The target is a head-tail adaptor protein from Deinococcus.

Target sequence: MTSVATVIDLVPGAVGVLGEPTAPSWAPREGTLPCASFPISRQGLERAQLLKVTATREVFLNPIPLNPSTTRLNVDGTTYAVKDSREWPQVTVVLAEEVN

Starting antibody Fv, numbered sequentially along each chain: VH: EVKLHQSGAELVNPGASVKISCKAPGYTSEIYYIEWVKQRPGHGLEWIGEINNQNGETNYNEKFKDKATFTADTSSNTAYMQLSSLTSDDSAVYYCAKGSFDYWGQGTTVTVSS VL: DIELTQSPSSMYASLGERVTITCKASQDVDILLNWFQQKPGKSPKTLIYHASKLMDGVPSRFSGSGSGQDYSLIISSLEFEDMGIYYCLQSDDDPVTFGGGTKLELK

The two are predicted to dock like this:
């Protein structure tokens, strides 16, 4: 476990001074989490194909709930979209792809 | 339609080495694995291992870790398997396959002379 | 290692007959099971991936089903070109393993 991750959440936009809605933004959570990041395995590619998503990395974290639609991860300075998050009793496994 | 192209048949002496190539057609930017499989009568099909075409990362079946060595050349979209210290037990047809075994090569027959 | 047991090991069937071949895994392989055909002297040709998905160019008379440990390949109406050996393989857990094959011959 030689990598660190920061969870980045999509935060709803505030209401403007005139009552209008404003755009949501991506905000990092405080702190870092230990993780292991690897190029996607054959098994990971199979699961991405089943889910009809693209992914280039697998990231392993201590158990944590992550919602792909509202979560990104920054791992060692690189920001990834969360394409899938599977929770196991001892680990969360993320299929990830670099945000461009 | 999509076919992997393997190098030709090999007749080799015991104790020698052989290197088999497997060229995948198509896009070189795609991440995939090349799988290697051994087939001979009485032993069925055996998975030798795999190599990631992009970063060269390998995963070997424990049975073959001292027999096979995988390499890849991403610029030519070609994977290689070297078999070392050949014996008669290594005489077989060797296949490569792409990804989750969607596509197979034509096979390479290796014959180790007695 | 995950053992794949195919049944039957060989069979004879008539043209137009419905053929069913089974593959039982020693543990759940989560539909990561392929079926391929091999004719004498030829390379394998994948027919079905992810248990039930047909490869492009494979005739629609072929279908696959199953989940967990139990999988089937079905040929709805046998044709002459379907003679050969059929194998299952699982790619869920390493090492990748193969069934023993089912030889399909014309009656």
């Amino acid at each position: 476990m030689t990598s660190v991750a920061t969870v980045i959440d999509l935060v709803p936009g505030a209401v403007g001074v005139l009552g209008e809605p404003t755009a949501p933004s991506w905000a990092p959570r405080e702190g870092t989490l230990p993780c292991a990041s690897f190029p996607i395995s054959r098994q990971g590619l199979e699961r991405a194909q089943l889910l009809k998503v693209t992914a280039t990395r697998e990231v392993f974290l201590n158990p944590i709930p992550l919602n792909p639609s509202t979560t990104r991860l920054n791992v060692d300075g690189t920001t990834y979209a969360v394409k899938d998050s599977r929770e196991w009793p001892q680990v969360t496994v993320v299929l990830a792809e670099e945000v461009n | 339609e999509v076919k992997l192209h393997q190098s030709g048949a090999e007749l080799v002496n015991p104790g020698a080495s052989v290197k088999i190539s497997c060229k995948a057609p198509g896009y070189t930017s795609e991440i995939y694995y090349i799988e290697w499989v051994k087939q001979r009568p009485g032993h069925g099909l055996e998975w030798i291992g795999e190599i990631n075409n992009q970063n060269g990362e390998t995963n070997y079946n424990e049975k073959f870790k001292d027999k096979a060595t995988f390499t890849a050349d991403t610029s030519s979209n070609t994977a290689y398997m070297q078999l070392s210290s050949l014996t008669s037990d290594d005489s077989a047809v060797y296949y490569c396959a792409k990804g989750s075994f969607d596509y197979w090569g034509q096979g390479t027959t290796v014959t180790v002379s007695s | 290692d995950i053992e794949l047991t195919q049944s039957p090991s060989s069979m004879y069937a008539s043209l137009g007959e419905r053929v069913t071949i089974t593959c039982k895994a020693s543990q759940d392989v989560d539909i990561l099971l392929n079926w391929f055909q091999q004719k004498p002297g030829k390379s394998p040709k994948t027919l079905i991936y992810h248990a039930s998905k047909l490869m492009d160019g494979v005739p629609s008379r072929f279908s696959g089903s199953g989940s967990g440990q139990d999988y089937s390949l079905i040929i709805s109406s046998l044709e002459f070109e379907d003679m050969g050996i059929y194998y299952c393989l699982q790619s869920d857990d390493d090492p990748v393993t193969f069934g023993g094959g089912t030889k399909l011959e014309l009656k």

Nothing here has been tested at the bench: all structures and binding outcomes are computed.

## Round 1: heavy-chain Tyr32

Heavy-chain Tyr32, in CDR-H1, grazes target Leu45 and is mutated to Gly. The Gly32 variant is predicted to bind worse, so the parent sequence stays. The variant cannot be placed reliably on the target. So light a contact hardly explains the loss; Gly may instead loosen the loop.

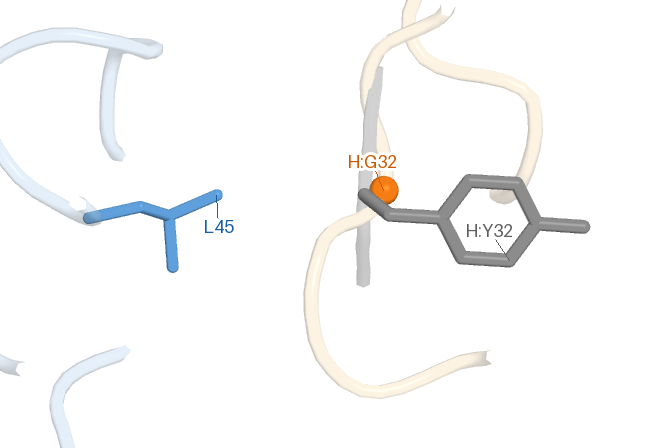
Heavy-chain Tyr32 to Gly near target Leu45, with the old side chain gray, the new residue orange and the target blue. Here and below, any dashes link polar atoms that lie close in one sampled model; the description keeps to bonds found in a majority of the models.

## Round 2: CDR-H1, CDR-H2 and CDR-L3

This round combines heavy-chain Tyr32 to Ser, Tyr33 to Val and Asn52 to Asp with light-chain Val96 to Ile. Tyr33 hydrogen-bonds to the backbone of target Ile40 and lies against Ser41, Arg42 and Leu45. Tyr32, Asn52 and Val96 only brush target Leu45, Ile40 and Arg42, respectively.

Predicted binding is sharply down, and the set is dropped. No dependable pose emerges. Losing the broad Tyr33 ring is a plausible cause, but the mutations cannot be judged separately.

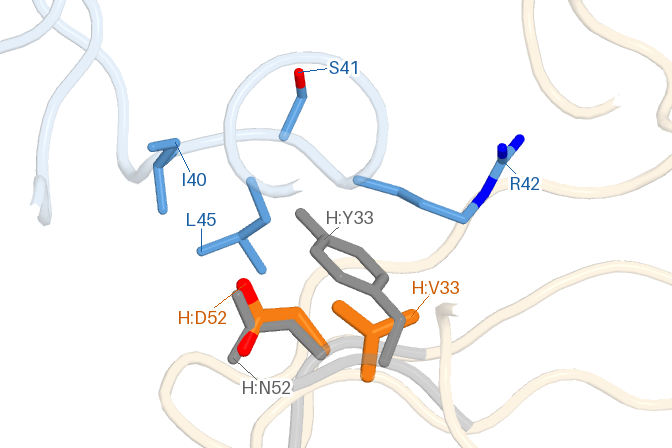
Heavy-chain Tyr33 to Val and Asn52 to Asp, overlaid on the parent pose beside target Ile40, Ser41, Arg42 and Leu45.

## Round 3: heavy-chain Ile31

Heavy-chain Ile31 rests against Thr56, on a strand of the target. With Ile31 to Trp, modelled binding weakens greatly, and Ile stays. The variant's position is uncertain, but the indole may be too bulky for a spot that suits a compact aliphatic group.

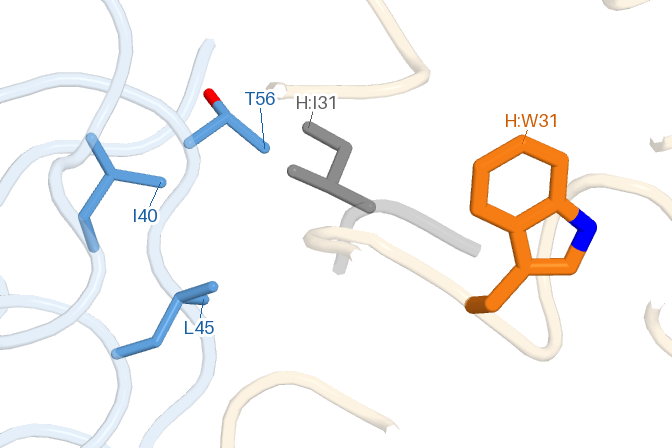
Heavy-chain Ile31 to Trp, overlaid on the parent pose near target Ile40, Leu45 and Thr56.

## Round 4: light-chain Asp94

Light-chain Asp94, in CDR-L3, forms a salt bridge with target Arg42 and a hydrogen bond with Gln43. The Asp94 to Gln mutation severely compromises predicted affinity and is discarded. No clear binding mode remains. Gln can still hydrogen-bond but is longer and uncharged, which suggests that polarity alone does not satisfy Arg42.

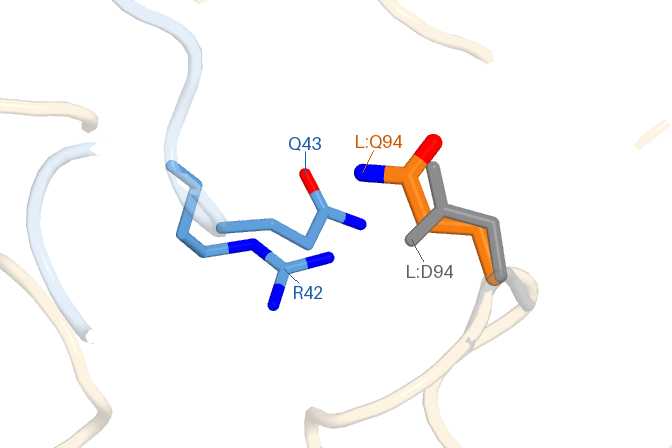
Light-chain Asp94 to Gln, overlaid on the parent pose at target Arg42 and Gln43.

## Round 5: heavy-chain Tyr33

Heavy-chain Tyr33 to Phe removes the hydroxyl from the ring that covers target Ser41, Arg42 and Leu45 and hydrogen-bonds to the Ile40 backbone. Against the parent sequence, the variant is predicted to be better, and it becomes the new parent.

Phe33 loses the hydrogen bond but keeps the packing. The ring therefore seems to be what matters, and the hydroxyl may not have repaid the cost of shedding its water.

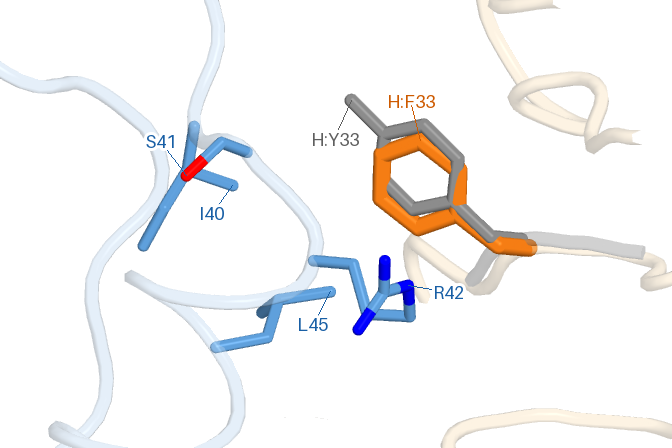
Heavy-chain Tyr33 to Phe beside target Ile40, Ser41, Arg42 and Leu45.

## Round 6: CDR-H1, CDR-H3, CDR-L1 and CDR-L3

The mutations are heavy-chain Ser29 to Asn and Ser100 to Phe, plus light-chain Leu32 to Phe and Asp92 to Asn. Ser29 has no lasting target contact. Ser100 and Leu32 both touch target Glu46, Ser100 with a hydrogen bond. Asp92, paired with target Arg47 in the starting design, only skims Gln43 in this parent.

The combined variant is expected to bind better, and all four mutations carry forward. Heavy-chain Phe100 lies across target Leu45, Glu46 and Gln49, while light-chain Phe32 covers Glu46, Arg47 and Leu50. Light-chain His50 also settles against Glu46. Asn29 stays clear of the target, and Asn92 still skims Gln43. Broader aromatic coverage of the target helix is the likely benefit, though no single mutation can take the credit.

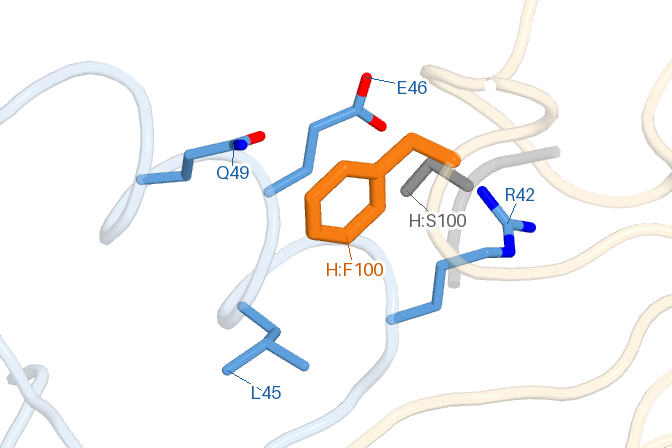
Heavy-chain Ser100 to Phe beside target Arg42, Leu45, Glu46 and Gln49.

## Round 7: light-chain Phe32

Light-chain Phe32 to Ala strips away the ring that spans target Glu46, Arg47 and Leu50. Computed binding is far down, so Phe stays.

Ala32 scarcely reaches Glu46, and the salt bridge between light-chain Asp30 and target Arg47 disappears. The ring probably both buries helix surface and steadies Arg47 for that pairing.

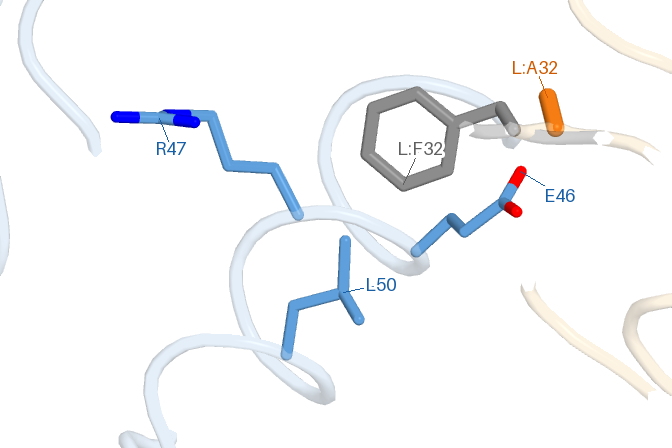
Light-chain Phe32 to Ala beside target Glu46, Arg47 and Leu50.

## Round 8: around target Arg42

Heavy-chain Glu35 to Gly, Glu50 to Ile and Asn52 to Leu accompany light-chain Asp94 to Tyr. Each of these acidic residues forms a salt bridge with target Arg42, while Asn52 brushes Ile40.

With these mutations, predicted binding weakens drastically, and none is kept. The complex has no trustworthy pose. Burying Arg42 without its counter-charges would be costly, although the individual contributions are unresolved.

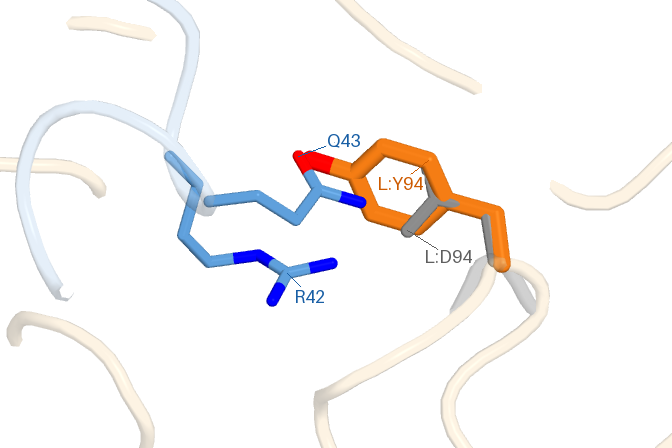
Light-chain Asp94 to Tyr, overlaid on the parent pose at target Arg42 and Gln43.

## Round 9: light-chain Asp94

Light-chain Asp94 to Phe puts an aromatic ring in place of the carboxylate that engages target Arg42 and Gln43. The mutation heavily compromises modelled affinity and is set aside. Docking is again uncertain. Aromatic rings can stack against arginine, but here that apparently cannot replace the salt bridge and hydrogen bond.

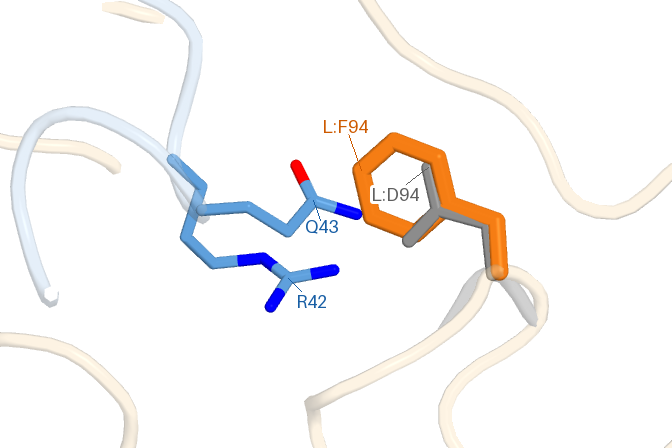
Light-chain Asp94 to Phe, overlaid on the parent pose at target Arg42 and Gln43.

## Round 10: light-chain Asp94

Light-chain Asp94 to Ile offers target Arg42 and Gln43 a smaller hydrophobic group. The variant is predicted to be far worse than the parent sequence, with no settled pose, and Asp is retained. Amide, aromatic and aliphatic replacements all fare badly, pointing to a need for the short, negatively charged side chain.

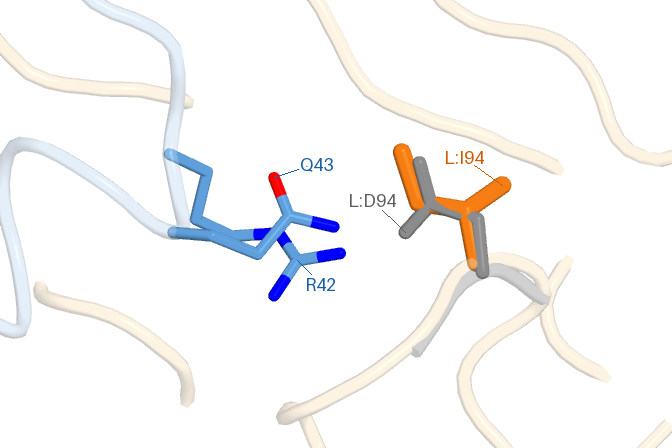
Light-chain Asp94 to Ile, overlaid on the parent pose at target Arg42 and Gln43.

## Round 11: light-chain Ile31

Light-chain Ile31, in CDR-L1, sits against target Leu50 and is mutated to Leu. The Leu31 variant is predicted to bind much worse and is not kept. It cannot be positioned with confidence, and the contacts do not explain why so conservative a change costs so much.

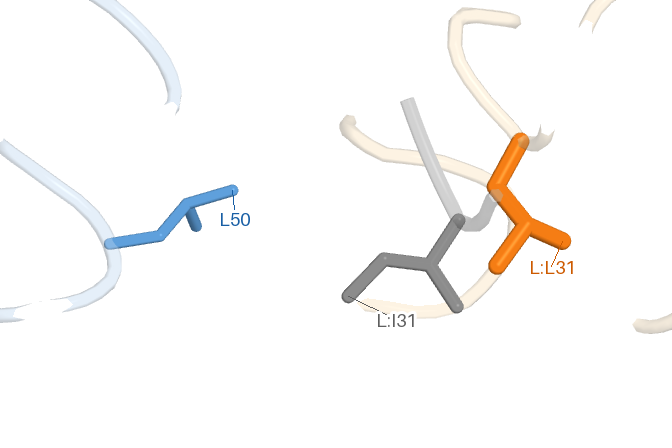
Light-chain Ile31 to Leu near target Leu50.

## Round 12: heavy-chain Asp102

Heavy-chain Asp102 to Arg reverses the charge of a CDR-H3 residue that has no persistent target contact. Predicted binding is up, and this variant becomes the parent sequence.

Arg102 just reaches target Gln49, and heavy-chain Phe100 extends its contact to target Arg42. The gain may be indirect, with removal of Asp letting the loop seat Phe100 better.

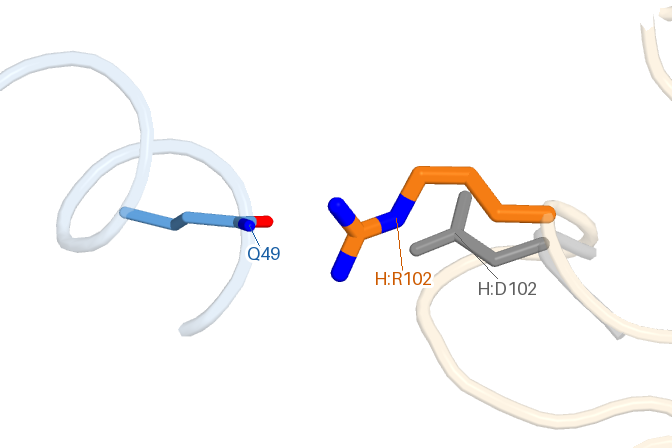
Heavy-chain Asp102 to Arg near target Gln49.

## Round 13: heavy-chain Arg102

Heavy-chain Arg102, lightly touching target Gln49, is mutated to Gln. With Gln102, computed binding holds steady, and the parent keeps Arg.

Gln makes the same glancing contact, so positive charge seems unnecessary. The earlier gain more likely reflects losing the acid or having a longer side chain.

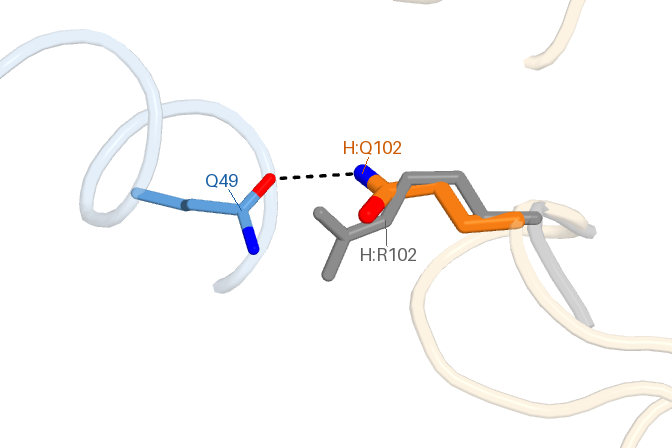
Heavy-chain Arg102 to Gln near target Gln49.

## Round 14: light-chain Ile31

Light-chain Ile31 to Lys puts a charge where Ile meets target Leu50. The mutation spares predicted affinity but brings no gain, so Ile stays.

Lys31 makes no sustained target contact, and light-chain Lys53 now leans on Leu50. Light-chain His50 loses its hydrogen bond and packing with target Glu46, and heavy-chain Ile31 loses contact with target Ile40. Lys53 may compensate, but why Lys is tolerated and Leu is not remains unclear.

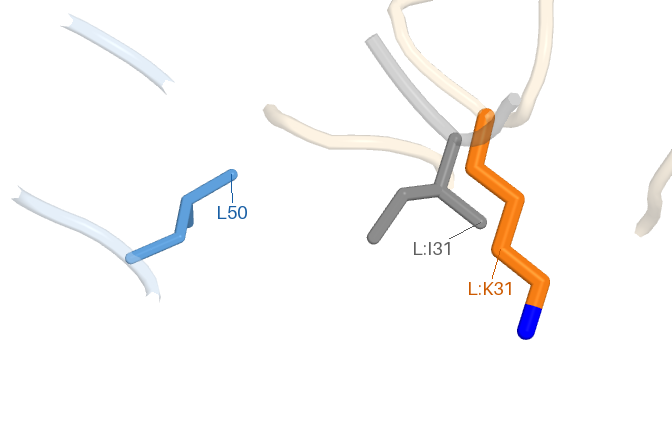
Light-chain Ile31 to Lys near target Leu50.

## Round 15: CDR-H3, CDR-L1 and CDR-L3

Heavy-chain Phe100 to Ser and Arg102 to Asp restore the starting residues, alongside light-chain Ile31 to Lys and Asn92 to Gly. Phe100 covers target Arg42, Leu45, Glu46 and Gln49, and Ile31 touches Leu50. Arg102 and Asn92 graze target Gln49 and Gln43, respectively.

Relative to the parent sequence, predicted binding is far worse, and the set is dropped. No credible pose is found. Since Lys31 is tolerated alone, the CDR-H3 reversions are likely contributors, though Gly92 or the combination could also matter.

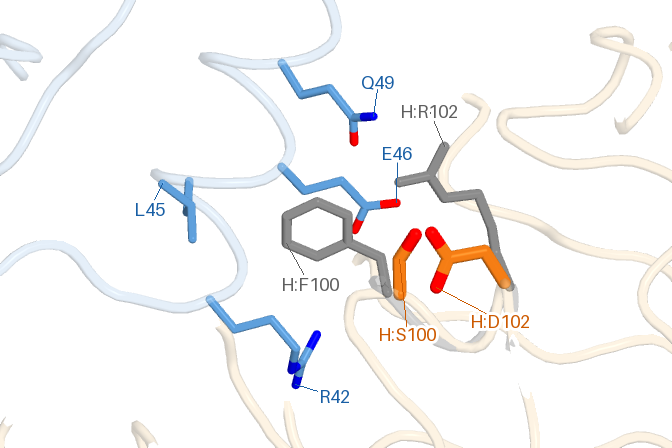
Heavy-chain Phe100 to Ser and Arg102 to Asp, overlaid on the parent pose beside target Arg42, Leu45, Glu46 and Gln49.

## Final design and what the target favors

The best design comes from round 12, with a confidently modelled interface and far better predicted binding than the start. It carries heavy-chain Ser29 to Asn, Tyr33 to Phe, Ser100 to Phe and Asp102 to Arg, plus light-chain Leu32 to Phe and Asp92 to Asn.

Final sequence: VH: EVKLHQSGAELVNPGASVKISCKAPGYTNEIYFIEWVKQRPGHGLEWIGEINNQNGETNYNEKFKDKATFTADTSSNTAYMQLSSLTSDDSAVYYCAKGFFRYWGQGTTVTVSS VL: DIELTQSPSSMYASLGERVTITCKASQDVDIFLNWFQQKPGKSPKTLIYHASKLMDGVPSRFSGSGSGQDYSLIISSLEFEDMGIYYCLQSNDDPVTFGGGTKLELK

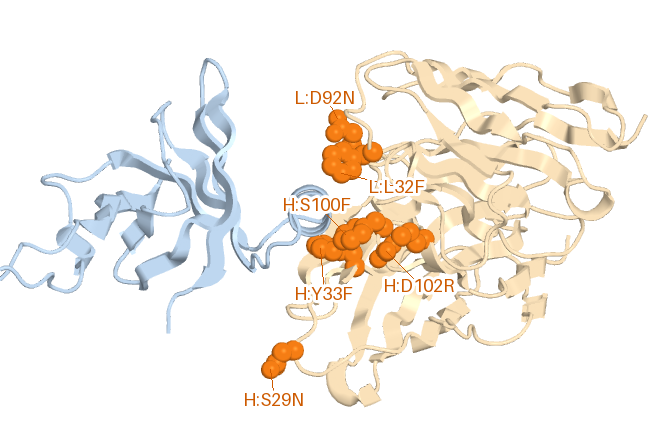
The final complex, with the target pale blue, the binder pale orange and side chains that differ from the start as orange spheres.

The predictions favor acidic partners for the target's arginines: heavy-chain Glu35 and Glu50 and light-chain Asp94 around Arg42, and light-chain Asp30 at Arg47. They also favor aromatic rings over the helical surface from target Arg42 to Leu50, supplied by heavy-chain Phe33 and Phe100 and light-chain Phe32. Light-chain His50 and Ser91 hydrogen-bond to target Glu46, and heavy-chain position 102 does better with Arg or Gln than with Asp.

The changes they disfavor are replacing light-chain Asp94 with a neutral residue, shrinking light-chain Phe32 to Ala, and placing Trp at heavy-chain 31, Gly at heavy-chain 32 or Leu at light-chain 31.